# Substitutions in a minibinder against dephospho-CoA kinase

The starting design is a 70-residue minibinder that lays its first and third helices against the GTP-dependent dephospho-CoA kinase of Korarchaeum cryptofilum. Each variant's structure and change in binding are computed, not measured.

Target sequence: MLFDLKLLEDKRGKVSEIKGSIIKSLDILENKRIISVGDRVTRELLGSGRRPEVAIIDLKERREMNCSTIFYLDDYLILVARNPAGTLMREAWLKVRKAIEISLSGKNAAVIVDGEEDLLGFPAIILPPEGWVMVYGQPGVGMVSVNIDRKAREEAMNLLQEAFLPI

Starting binder sequence: MTEDEKQRKIAKLAVAAEVSDDPEEVKKLLREAKKLAEKLLKRPGISKKTKKRLRKFLEEVEEELEELDN

Backbone model:
């Protein structure tokens, strides 16, 4: 992606239309490559023994909950990116792409975000190879998964075009 | 189509090229994005901010197309 993007305020509701499935058992993730978005879901996966190939976590939440997530990521290659609230920055997008490339070479990677990581759910659906699973936390619902296939990627790309403006 | 709408189309073409595993499709998508960006740059009244963004985009697209042709 070659632009910094800003979420259009009147399109905020559109972004929530990304459909995922509630995870009731981690067995559905068996033999899947996982990209996780959010500190809480990443901790839940790591605590269960399911190490995501790529983790995207917020630096500020990490500081408040700081020791447990960092402790479990000691074997990860760490990338840092700035992503202000309500934005999807080119820097952050490229770091998610790089993390996926690192994972495909056989090493787990984490993107630590200075700002907010929730809109990085878009590159987390769009960029991984088909067959991966994106996992995120939905407030009031719990852990949610998106199977990455052609349809999920196309829906995310259409929402990205509809809801964001290059800045 | 507005200036903003044209930029969003250019951005979508660039994302589509990024995720394609077919080098010929990548070239086609980037050439289409390049053509739209060049047309937008020629419009009267386009803002300085948009011009700067499009010129940077064109530099990166031209480099990528050059790499794909080799």
């Amino acid at each position: 992606m070659l632009f910094d993007l800003k979420l259009l305020e009147d399109k905020r509701g559109k972004v929530s239309e990304i459909k995922g499935s509630i995870i009731k058992s981690l067995d559905i993730l068996e033999n899947k490559r996982i990209i996780s978005v959010g500190d809480r879901v990443t901790r839940e996966l790591l605590g269960s023994g399911r190490r995501p190939e790529v983790a995207i976590i917020d630096l500020k939440e990490r500081r408040e909950m700081n020791c447990s997530t960092i402790f479990y990521l000691d074997d990860y290659l760490i990338l840092v990116a700035r992503n202000p609230a309500g934005t999807l920055m080119r820097e952050a997008w490229l770091k998610v792409r790089k993390a996926i490339e690192i994972s495909l070479s056989g090493k787990n990677a984490a993107v630590i975000v200075d700002g907010e990581e929730d809109l990085l759910g878009f590159p987390a659906i769009i960029l991984p190879p088909e067959g991966w699973v994106m996992v995120y936390g939905q407030p009031g619902v719990g852990m949610v998964s998106v199977n990455i296939d052609r349809k999920a990627r196309e829906e995310a790309m259409n929402l990205l075009q509809e809801a964001f403006l290059p800045i | 189509m507005t200036e903003d709408e044209k930029q969003r189309k250019i951005a979508k073409l660039a994302v589509a090229a990024e995720v394609s595993d077919d080098p010929e499709e990548v070239k086609k998508l980037l050439r289409e994005a390049k053509k739209l960006a060049e047309k937008l740059l020629k419009r009267p009244g386009i803002s300085k901010k948009t011009k700067k963004r499009l010129r940077k985009f064109l530099e990166e697209v031209e480099e990528e197309l050059e790499e794909l042709d080799n």

Helix 1 supplies most of the interface. Binder Asp4 and Gln7 rest on target Leu165 and Pro166, while binder Ile10 and Ala11 meet target Phe3. Binder Arg8 hydrogen-bonds to the backbone of target Gln161, and binder Lys12 to target Asn158. Farther along, binder Val15, Glu18 and Val19 cover a patch that includes target Trp93, Arg97, Ile126 and Met157.

On helix 3, binder Arg53 reaches the target's C-terminus, binder Phe57 lies against target Leu2 and Phe3, and binder Glu60 forms a salt bridge with target Arg90. Each candidate is built from and compared with the reference, the best design so far.

## The helix 1 face

Candidate 1 changes binder Ala11 to Met, Lys12 to Thr and Glu18 to Asn, and predicted affinity falls sharply. In the reference, Glu18 forms a salt bridge with target Arg97 and hydrogen-bonds to target Trp93 and the Met1 backbone. Asn is shorter and uncharged, so it probably cannot keep that network. The new pose is unreliable, however, and no single substitution can be blamed.

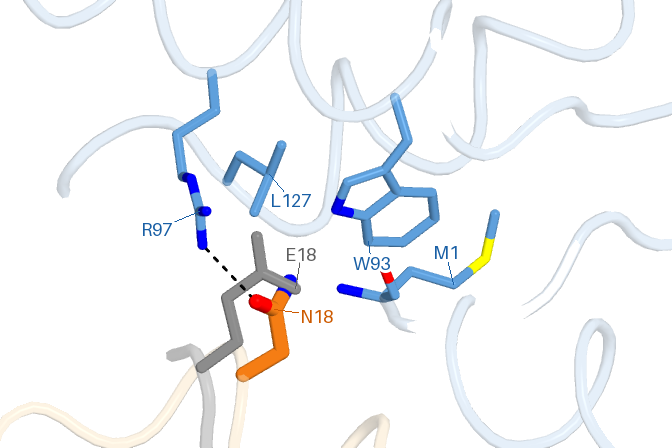
Binder Glu18 to Asn, with the old side chain gray, the new one orange, and target Met1, Trp93, Arg97 and Leu127 blue. These views use one predicted model apiece and draw its polar contacts as dashes; only those that persist from model to model count as bonds in the text.

In candidate 2, predicted affinity after binder Asp4 to Ala, Lys9 to Ser and Ala11 to Leu stands below that of the reference. The substitutions shorten side chains near target Leu165 and Gln161 and add bulk beside target Phe3. Without a dependable pose, their effects cannot be separated.

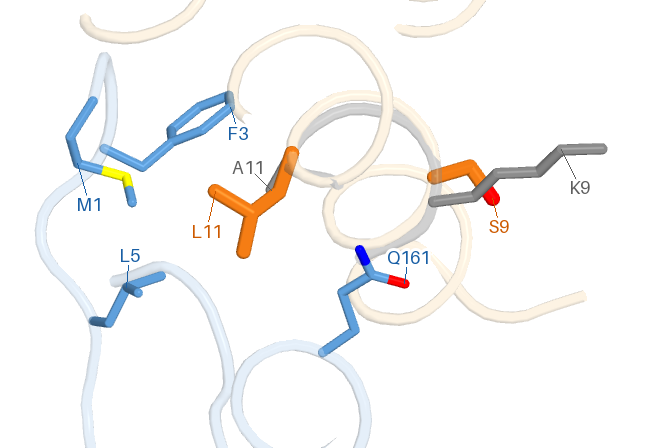
Binder Ala11 to Leu and Lys9 to Ser, with target Met1, Phe3, Leu5 and Gln161.

## Helix 3 and the target's C-terminus

Candidate 3, binder Lys49 to Phe, looks like a large downgrade in silico. Lys49 has no stable contact with the target and the variant has no trustworthy placement, so contacts do not explain the loss.

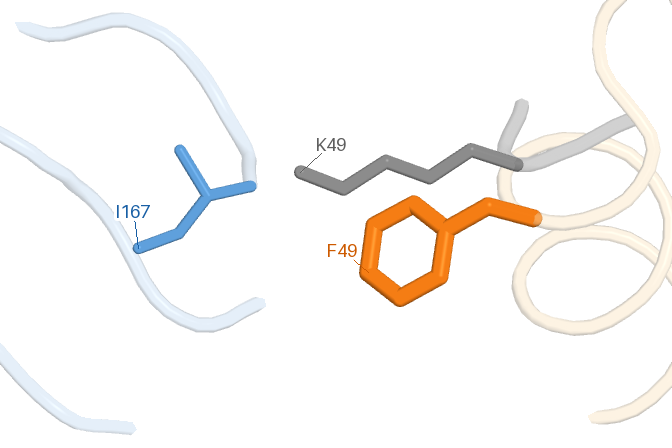
Binder Lys49 to Phe, with target Ile167.

When candidate 4 puts Lys9 to Tyr, Lys49 to Ile and Arg53 to Ile into the binder, modelled affinity drops steeply. Arg53 lies along target Phe3, Pro166 and Ile167 and donates a hydrogen bond to the Ile167 backbone, which an Ile side chain cannot do. Losing that reach may contribute, but the pose is uncertain and two lysines change as well.

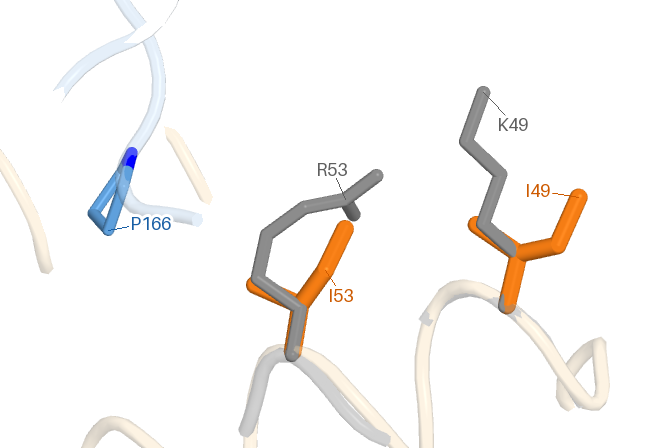
Binder Arg53 to Ile and Lys49 to Ile, with target Pro166 and the old binder overlaid on the new pose.

## Helix 1 beside target Phe3, Ile126 and Gln161

Expected affinity after binder Ala11 to Phe, candidate 5, is lower than the reference's. The Ala methyl group touches target Phe3. A rigid aromatic ring may fit poorly in the same place, though no reliable pose confirms this.

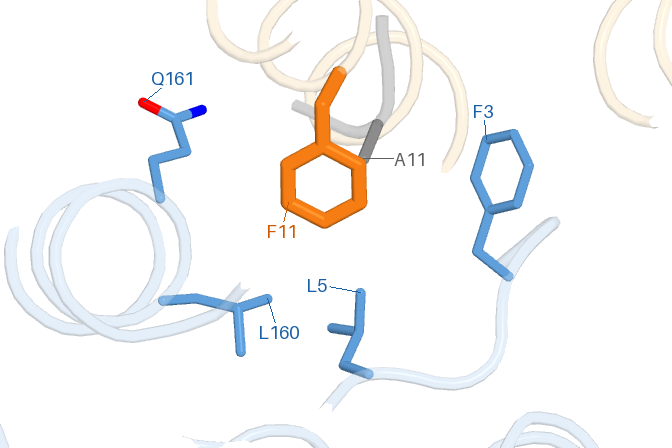
Binder Ala11 to Phe, with target Phe3, Leu5, Leu160 and Gln161.

Checked in silico, binder Val19 to Trp in candidate 6 looks like a severe downgrade. Val19 sits against target Ile126 and Arg153, whereas the variant finds no convincing placement. The indole is plausibly too large for this spot.

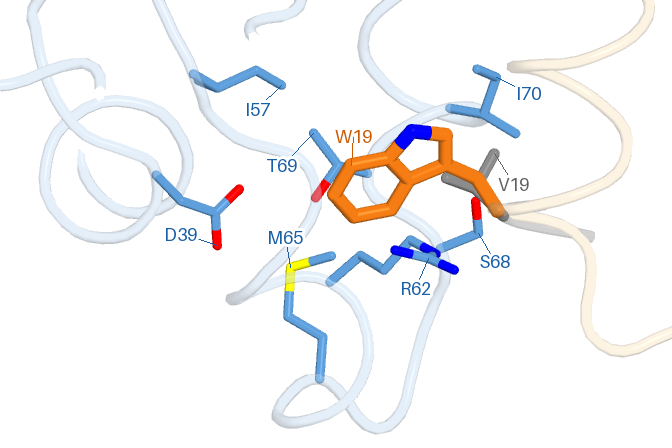
Binder Val19 to Trp, with the old binder overlaid on the new pose and target residues including Asp39, Ile57, Arg62 and Met65.

With binder Gln7 to Ser, Arg8 to Val and Glu64 to Gln in candidate 7, predicted affinity falls a long way. Ser offers less surface to target Pro166, and Val cannot replace the Arg8 hydrogen bond to the target Gln161 backbone. Glu64, on helix 3, has no lasting target contact. The helix 1 changes seem the likelier causes, but the pose is too uncertain to tell.

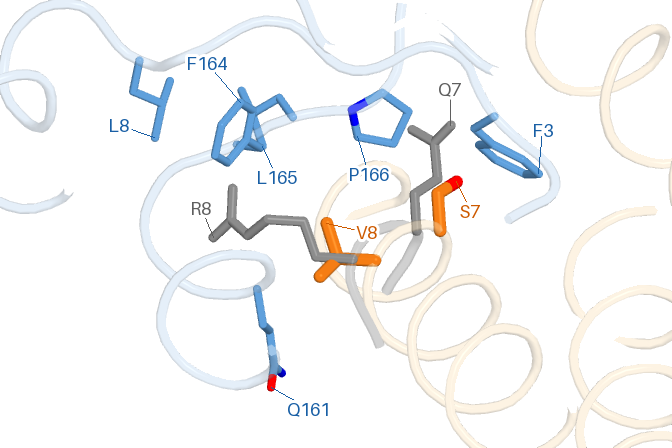
Binder Arg8 to Val and Gln7 to Ser, with target residues including Phe3, Gln161, Phe164 and Pro166.

## Helix 3 and the target's N-terminus

In candidate 8, computed affinity after binder Phe57 to Ala stands far above that of the reference, which is still the starting design. Ala57 keeps the contacts with target Leu2 and Phe3. Helix 1 also gains packing: binder Arg8 on target Phe164, binder Lys12 on target Met157, and binder Val15 on target Ile126. This suggests that the ring props the binder away from the surface and a methyl group lets it settle. This candidate becomes the reference.

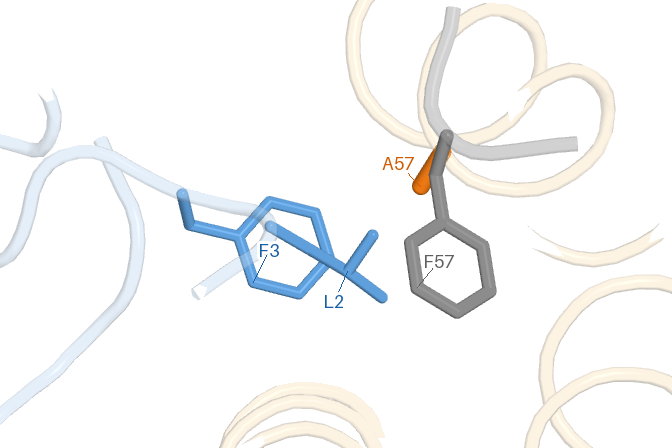
Binder Phe57 to Ala, with target Leu2 and Phe3.

## Along helix 1 and its edges

Candidate 9, binder Lys12 to Leu, computes as a downgrade. Leu still touches target Met157 and Gln161 but gives up the hydrogen bond to target Asn158. Binder Arg8 also loses its bond to the target Gln161 backbone and its packing on target Phe164 and Leu165, so the cost may partly arise a helical turn away.

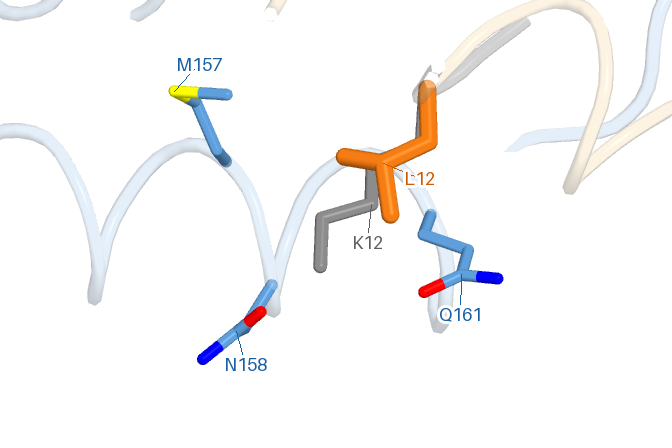
Binder Lys12 to Leu, with target Met157, Asn158 and Gln161.

When candidate 10 changes binder Gln7 to Ile, predicted affinity falls. Ile keeps target Pro166 and adds target Phe3. Next door, binder Arg8 trades packing on target Gln161 and Phe164 for Pro166 and a bond to the Glu162 backbone, and binder Lys12 leaves target Met157. The extra hydrophobic contact apparently does not pay for this rearrangement.

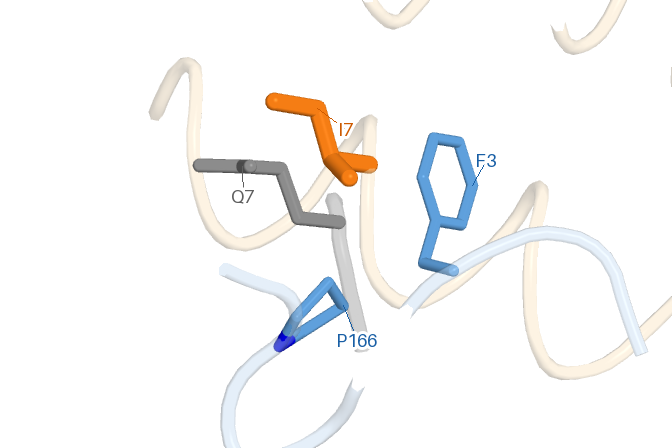
Binder Gln7 to Ile, with target Phe3 and Pro166.

Modelled affinity after binder Ala14 to Gly, candidate 11, is about level with the reference. Without the methyl group, position 14 only grazes target Leu2, and binder Ala57 and Glu60 lose that residue too. These contacts seem to matter little, and the reference is unchanged.

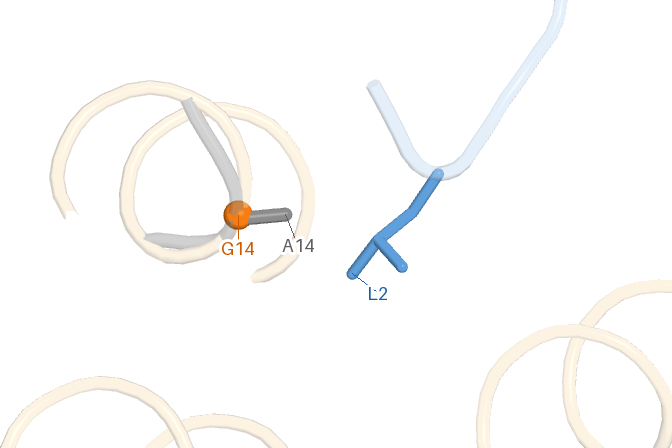
Binder Ala14 to Gly, with target Leu2.

Binder Val19 to Ile, candidate 12, looks like a downgrade in silico. Ile keeps target Ile126 but exchanges target Arg153 for Met157, while binder Val15 loses target Met1 and Ile126. Together with the Trp result, this suggests little room for anything larger than Val.

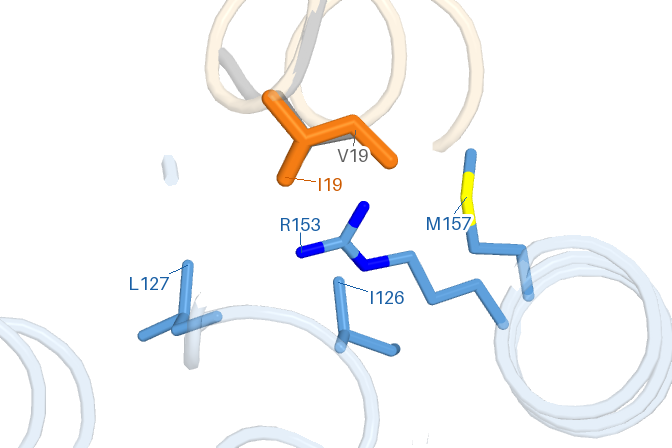
Binder Val19 to Ile, with target Ile126, Leu127, Arg153 and Met157.

Candidate 13 puts Asp4 to Phe, Lys9 to Tyr and Ala14 to Tyr into the binder, and expected affinity drops sharply. Phe4 stays on target Leu165, Tyr9 hardly reaches target Gln161, and Tyr14 touches target Met1 as well as Leu2. Binder Gln7 loses target Pro166, and the hydrogen bond from binder Arg8 moves from the target Gln161 backbone to that of Phe164. The added rings may together shift helix 1.

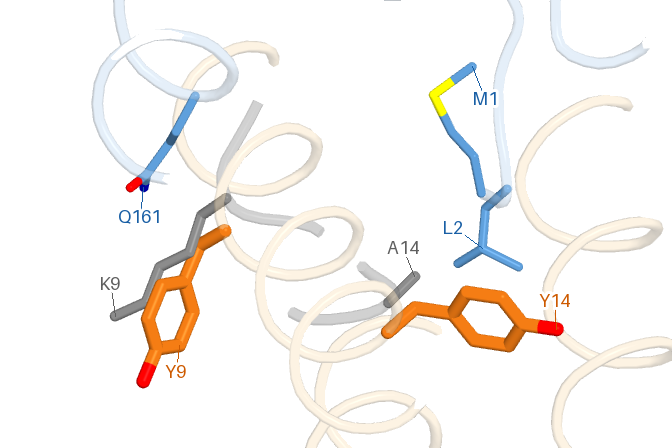
Binder Ala14 to Tyr and Lys9 to Tyr, with target Met1, Leu2 and Gln161.

## Around target Met157, Gln161 and Pro166

In candidate 14, predicted affinity after binder Lys12 to Tyr stands slightly above that of the reference. Tyr lies on target Met157 and Gln161 without the hydrogen bond to Asn158. Leu has the same partners and fares worse, so the flat ring may cover them better, or it may help that binder Arg8 keeps its contacts. A close approach of like charges, binder Lys56 and target Arg90, also disappears. Tyr12 joins Ala57 in the reference.

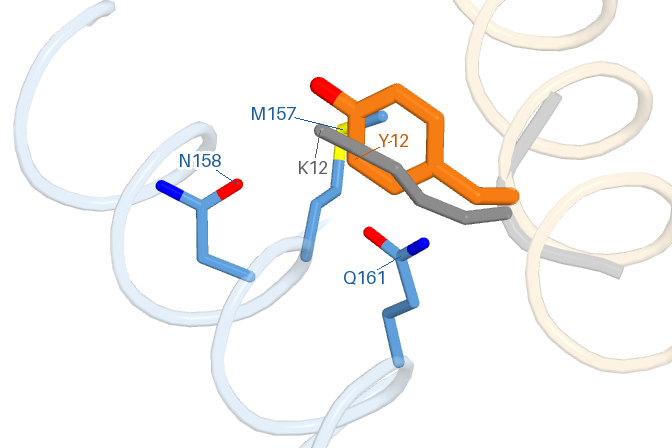
Binder Lys12 to Tyr, with target Met157, Asn158 and Gln161.

Checked in silico, binder Arg8 to Val in candidate 15 looks like a step down. Val retains packing on target Gln161 and Leu165 but loses target Phe164 and the hydrogen bond to the Gln161 backbone. The position appears to favor a long side chain that can donate to a backbone carbonyl.

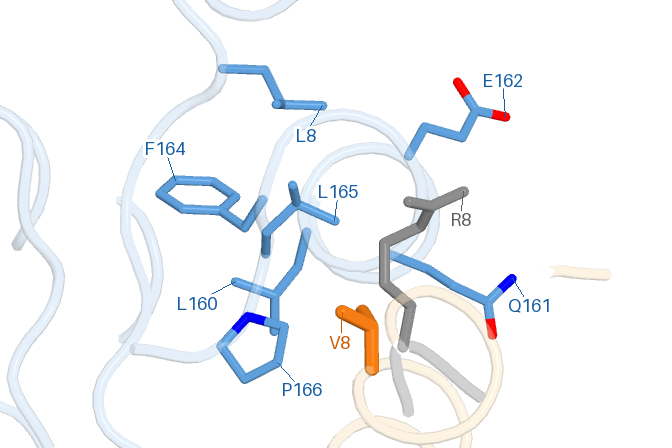
Binder Arg8 to Val, with target residues including Gln161, Phe164 and Leu165.

When candidate 16 changes binder Gln7 to Glu, predicted affinity holds. The similarly shaped Glu still rests on target Pro166. Binder Arg53 loses its bond to the target Ile167 backbone, while binder Val15 regains target Met1. The reference keeps Gln7.

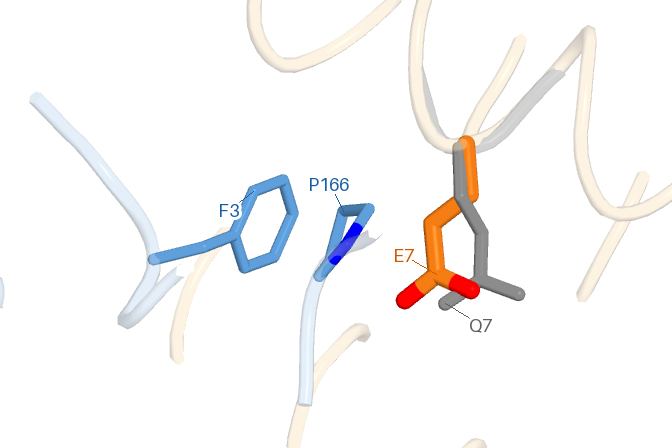
Binder Gln7 to Glu, with target Phe3 and Pro166.

Computed affinity after binder Lys9 to Leu, candidate 17, stands below that of the reference. Both side chains only brush target Gln161, and the one contact gained is between binder Val19 and target Met157. The contacts leave this decline unexplained.

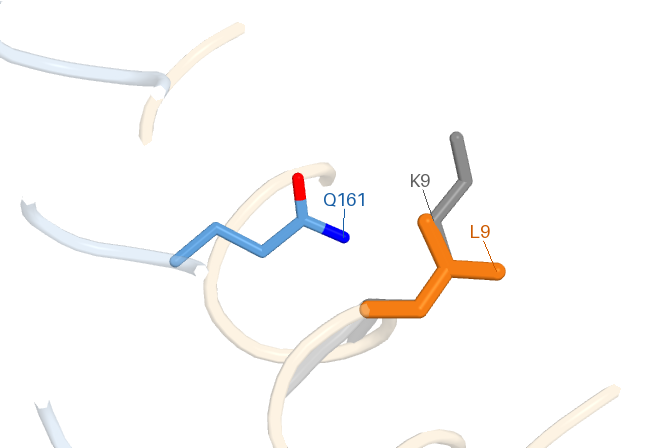
Binder Lys9 to Leu, with target Gln161.

## Where the target's two ends meet

Candidate 18 combines binder Ala11 to Met, Ala14 to Gly and Val61 to Ile, and looks like a slight upgrade in silico. Where Ala11 touches only target Phe3, Met reaches target Met1, Phe3, Leu5, Leu160 and Gln161. Target Leu2 stays against binder position 61 on helix 3, is scarcely touched by Gly14, and loses Ala57.

Flexible Met may suit this largely hydrophobic site better than Leu or Phe, but its effect is not isolated. Those two appear only alongside binder Phe57, as does the Met11 of the much poorer candidate 1, so context may matter. All three substitutions enter the reference.

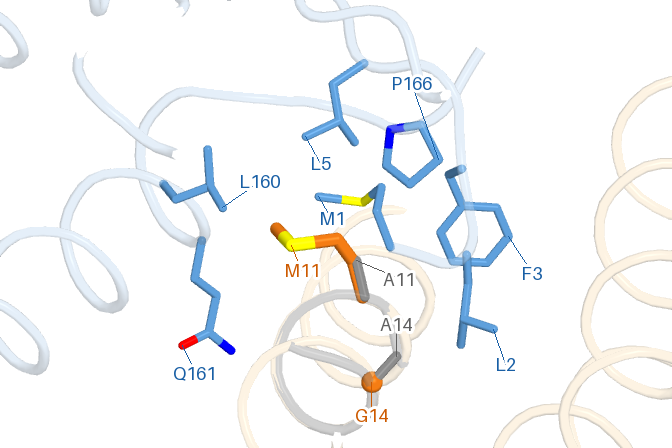
Binder Ala11 to Met and Ala14 to Gly, with target residues including Met1, Leu2, Phe3, Leu5 and Leu160.

Candidate 19 puts binder Gln7 to Glu into this updated reference, and modelled affinity again holds. The contact with target Pro166 persists, and binder Arg53 again loses its bond to the target Ile167 backbone at no evident cost. Glu7 is not carried forward.

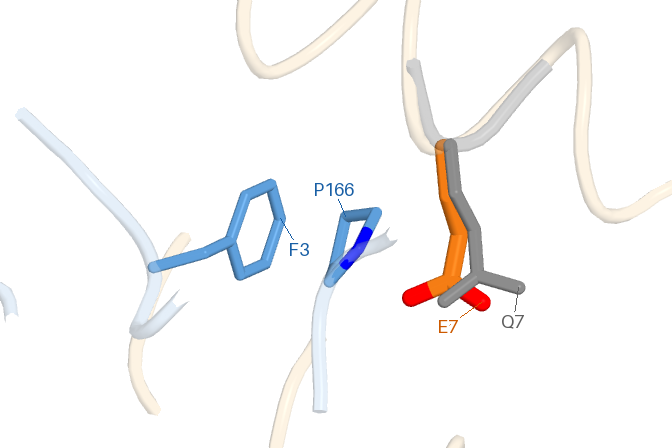
Binder Gln7 to Glu, with target Phe3 and Pro166.

## The whole interface

The best design is candidate 18, carrying binder Ala11 to Met, Lys12 to Tyr, Ala14 to Gly, Phe57 to Ala and Val61 to Ile. Its interface is modelled with confidence, and its predicted binding is far better than that of the starting design, with Phe57 to Ala the one large step.

Final binder sequence: MTEDEKQRKIMYLGVAAEVSDDPEEVKKLLREAKKLAEKLLKRPGISKKTKKRLRKALEEIEEELEELDN

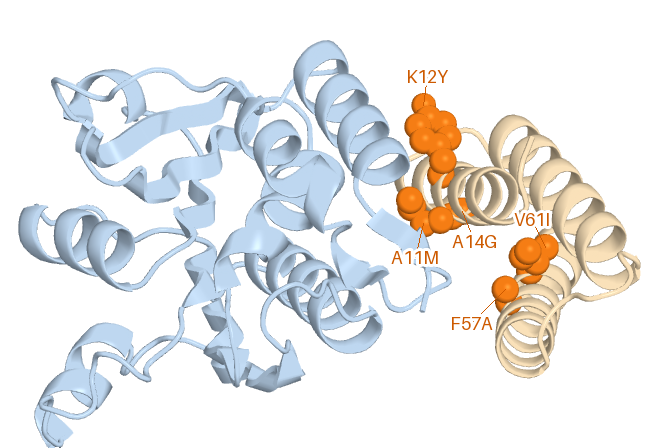
The final complex, with the target pale blue, the binder pale orange and the side chains that differ from the start as orange spheres.

The predictions favor a binder whose helix 1 lies closely across the target's two ends. That means a long hydrogen-bond donor, Arg, at binder position 8 for the target Gln161 backbone, and a compact Val at 19 against target Ile126. Tyr is mildly preferred at 12, over target Met157, and Met at 11 fits beside target Phe3, Leu5 and Leu160 in the final combination. Binder position 7 accepts Gln or Glu, and 14 accepts Ala or Gly. The best design also retains binder Val15 on target Trp93 and binder Glu18 bonded to target Trp93 and Arg97, though neither is tested alone.

On helix 3, the predictions strongly favor a small side chain at binder position 57, facing target Phe3. Around it, binder Arg53 reaches target Ile167, binder Glu60 pairs with target Arg90, and binder Ile61 meets target Leu2. The predictions disfavor Phe at binder position 57 and, at least in the starting design, at 11. They also argue against enlarging Val19, placing branched aliphatic residues at 7, 8 or 12, and replacing the peripheral Lys9 and Lys49 with hydrophobic side chains.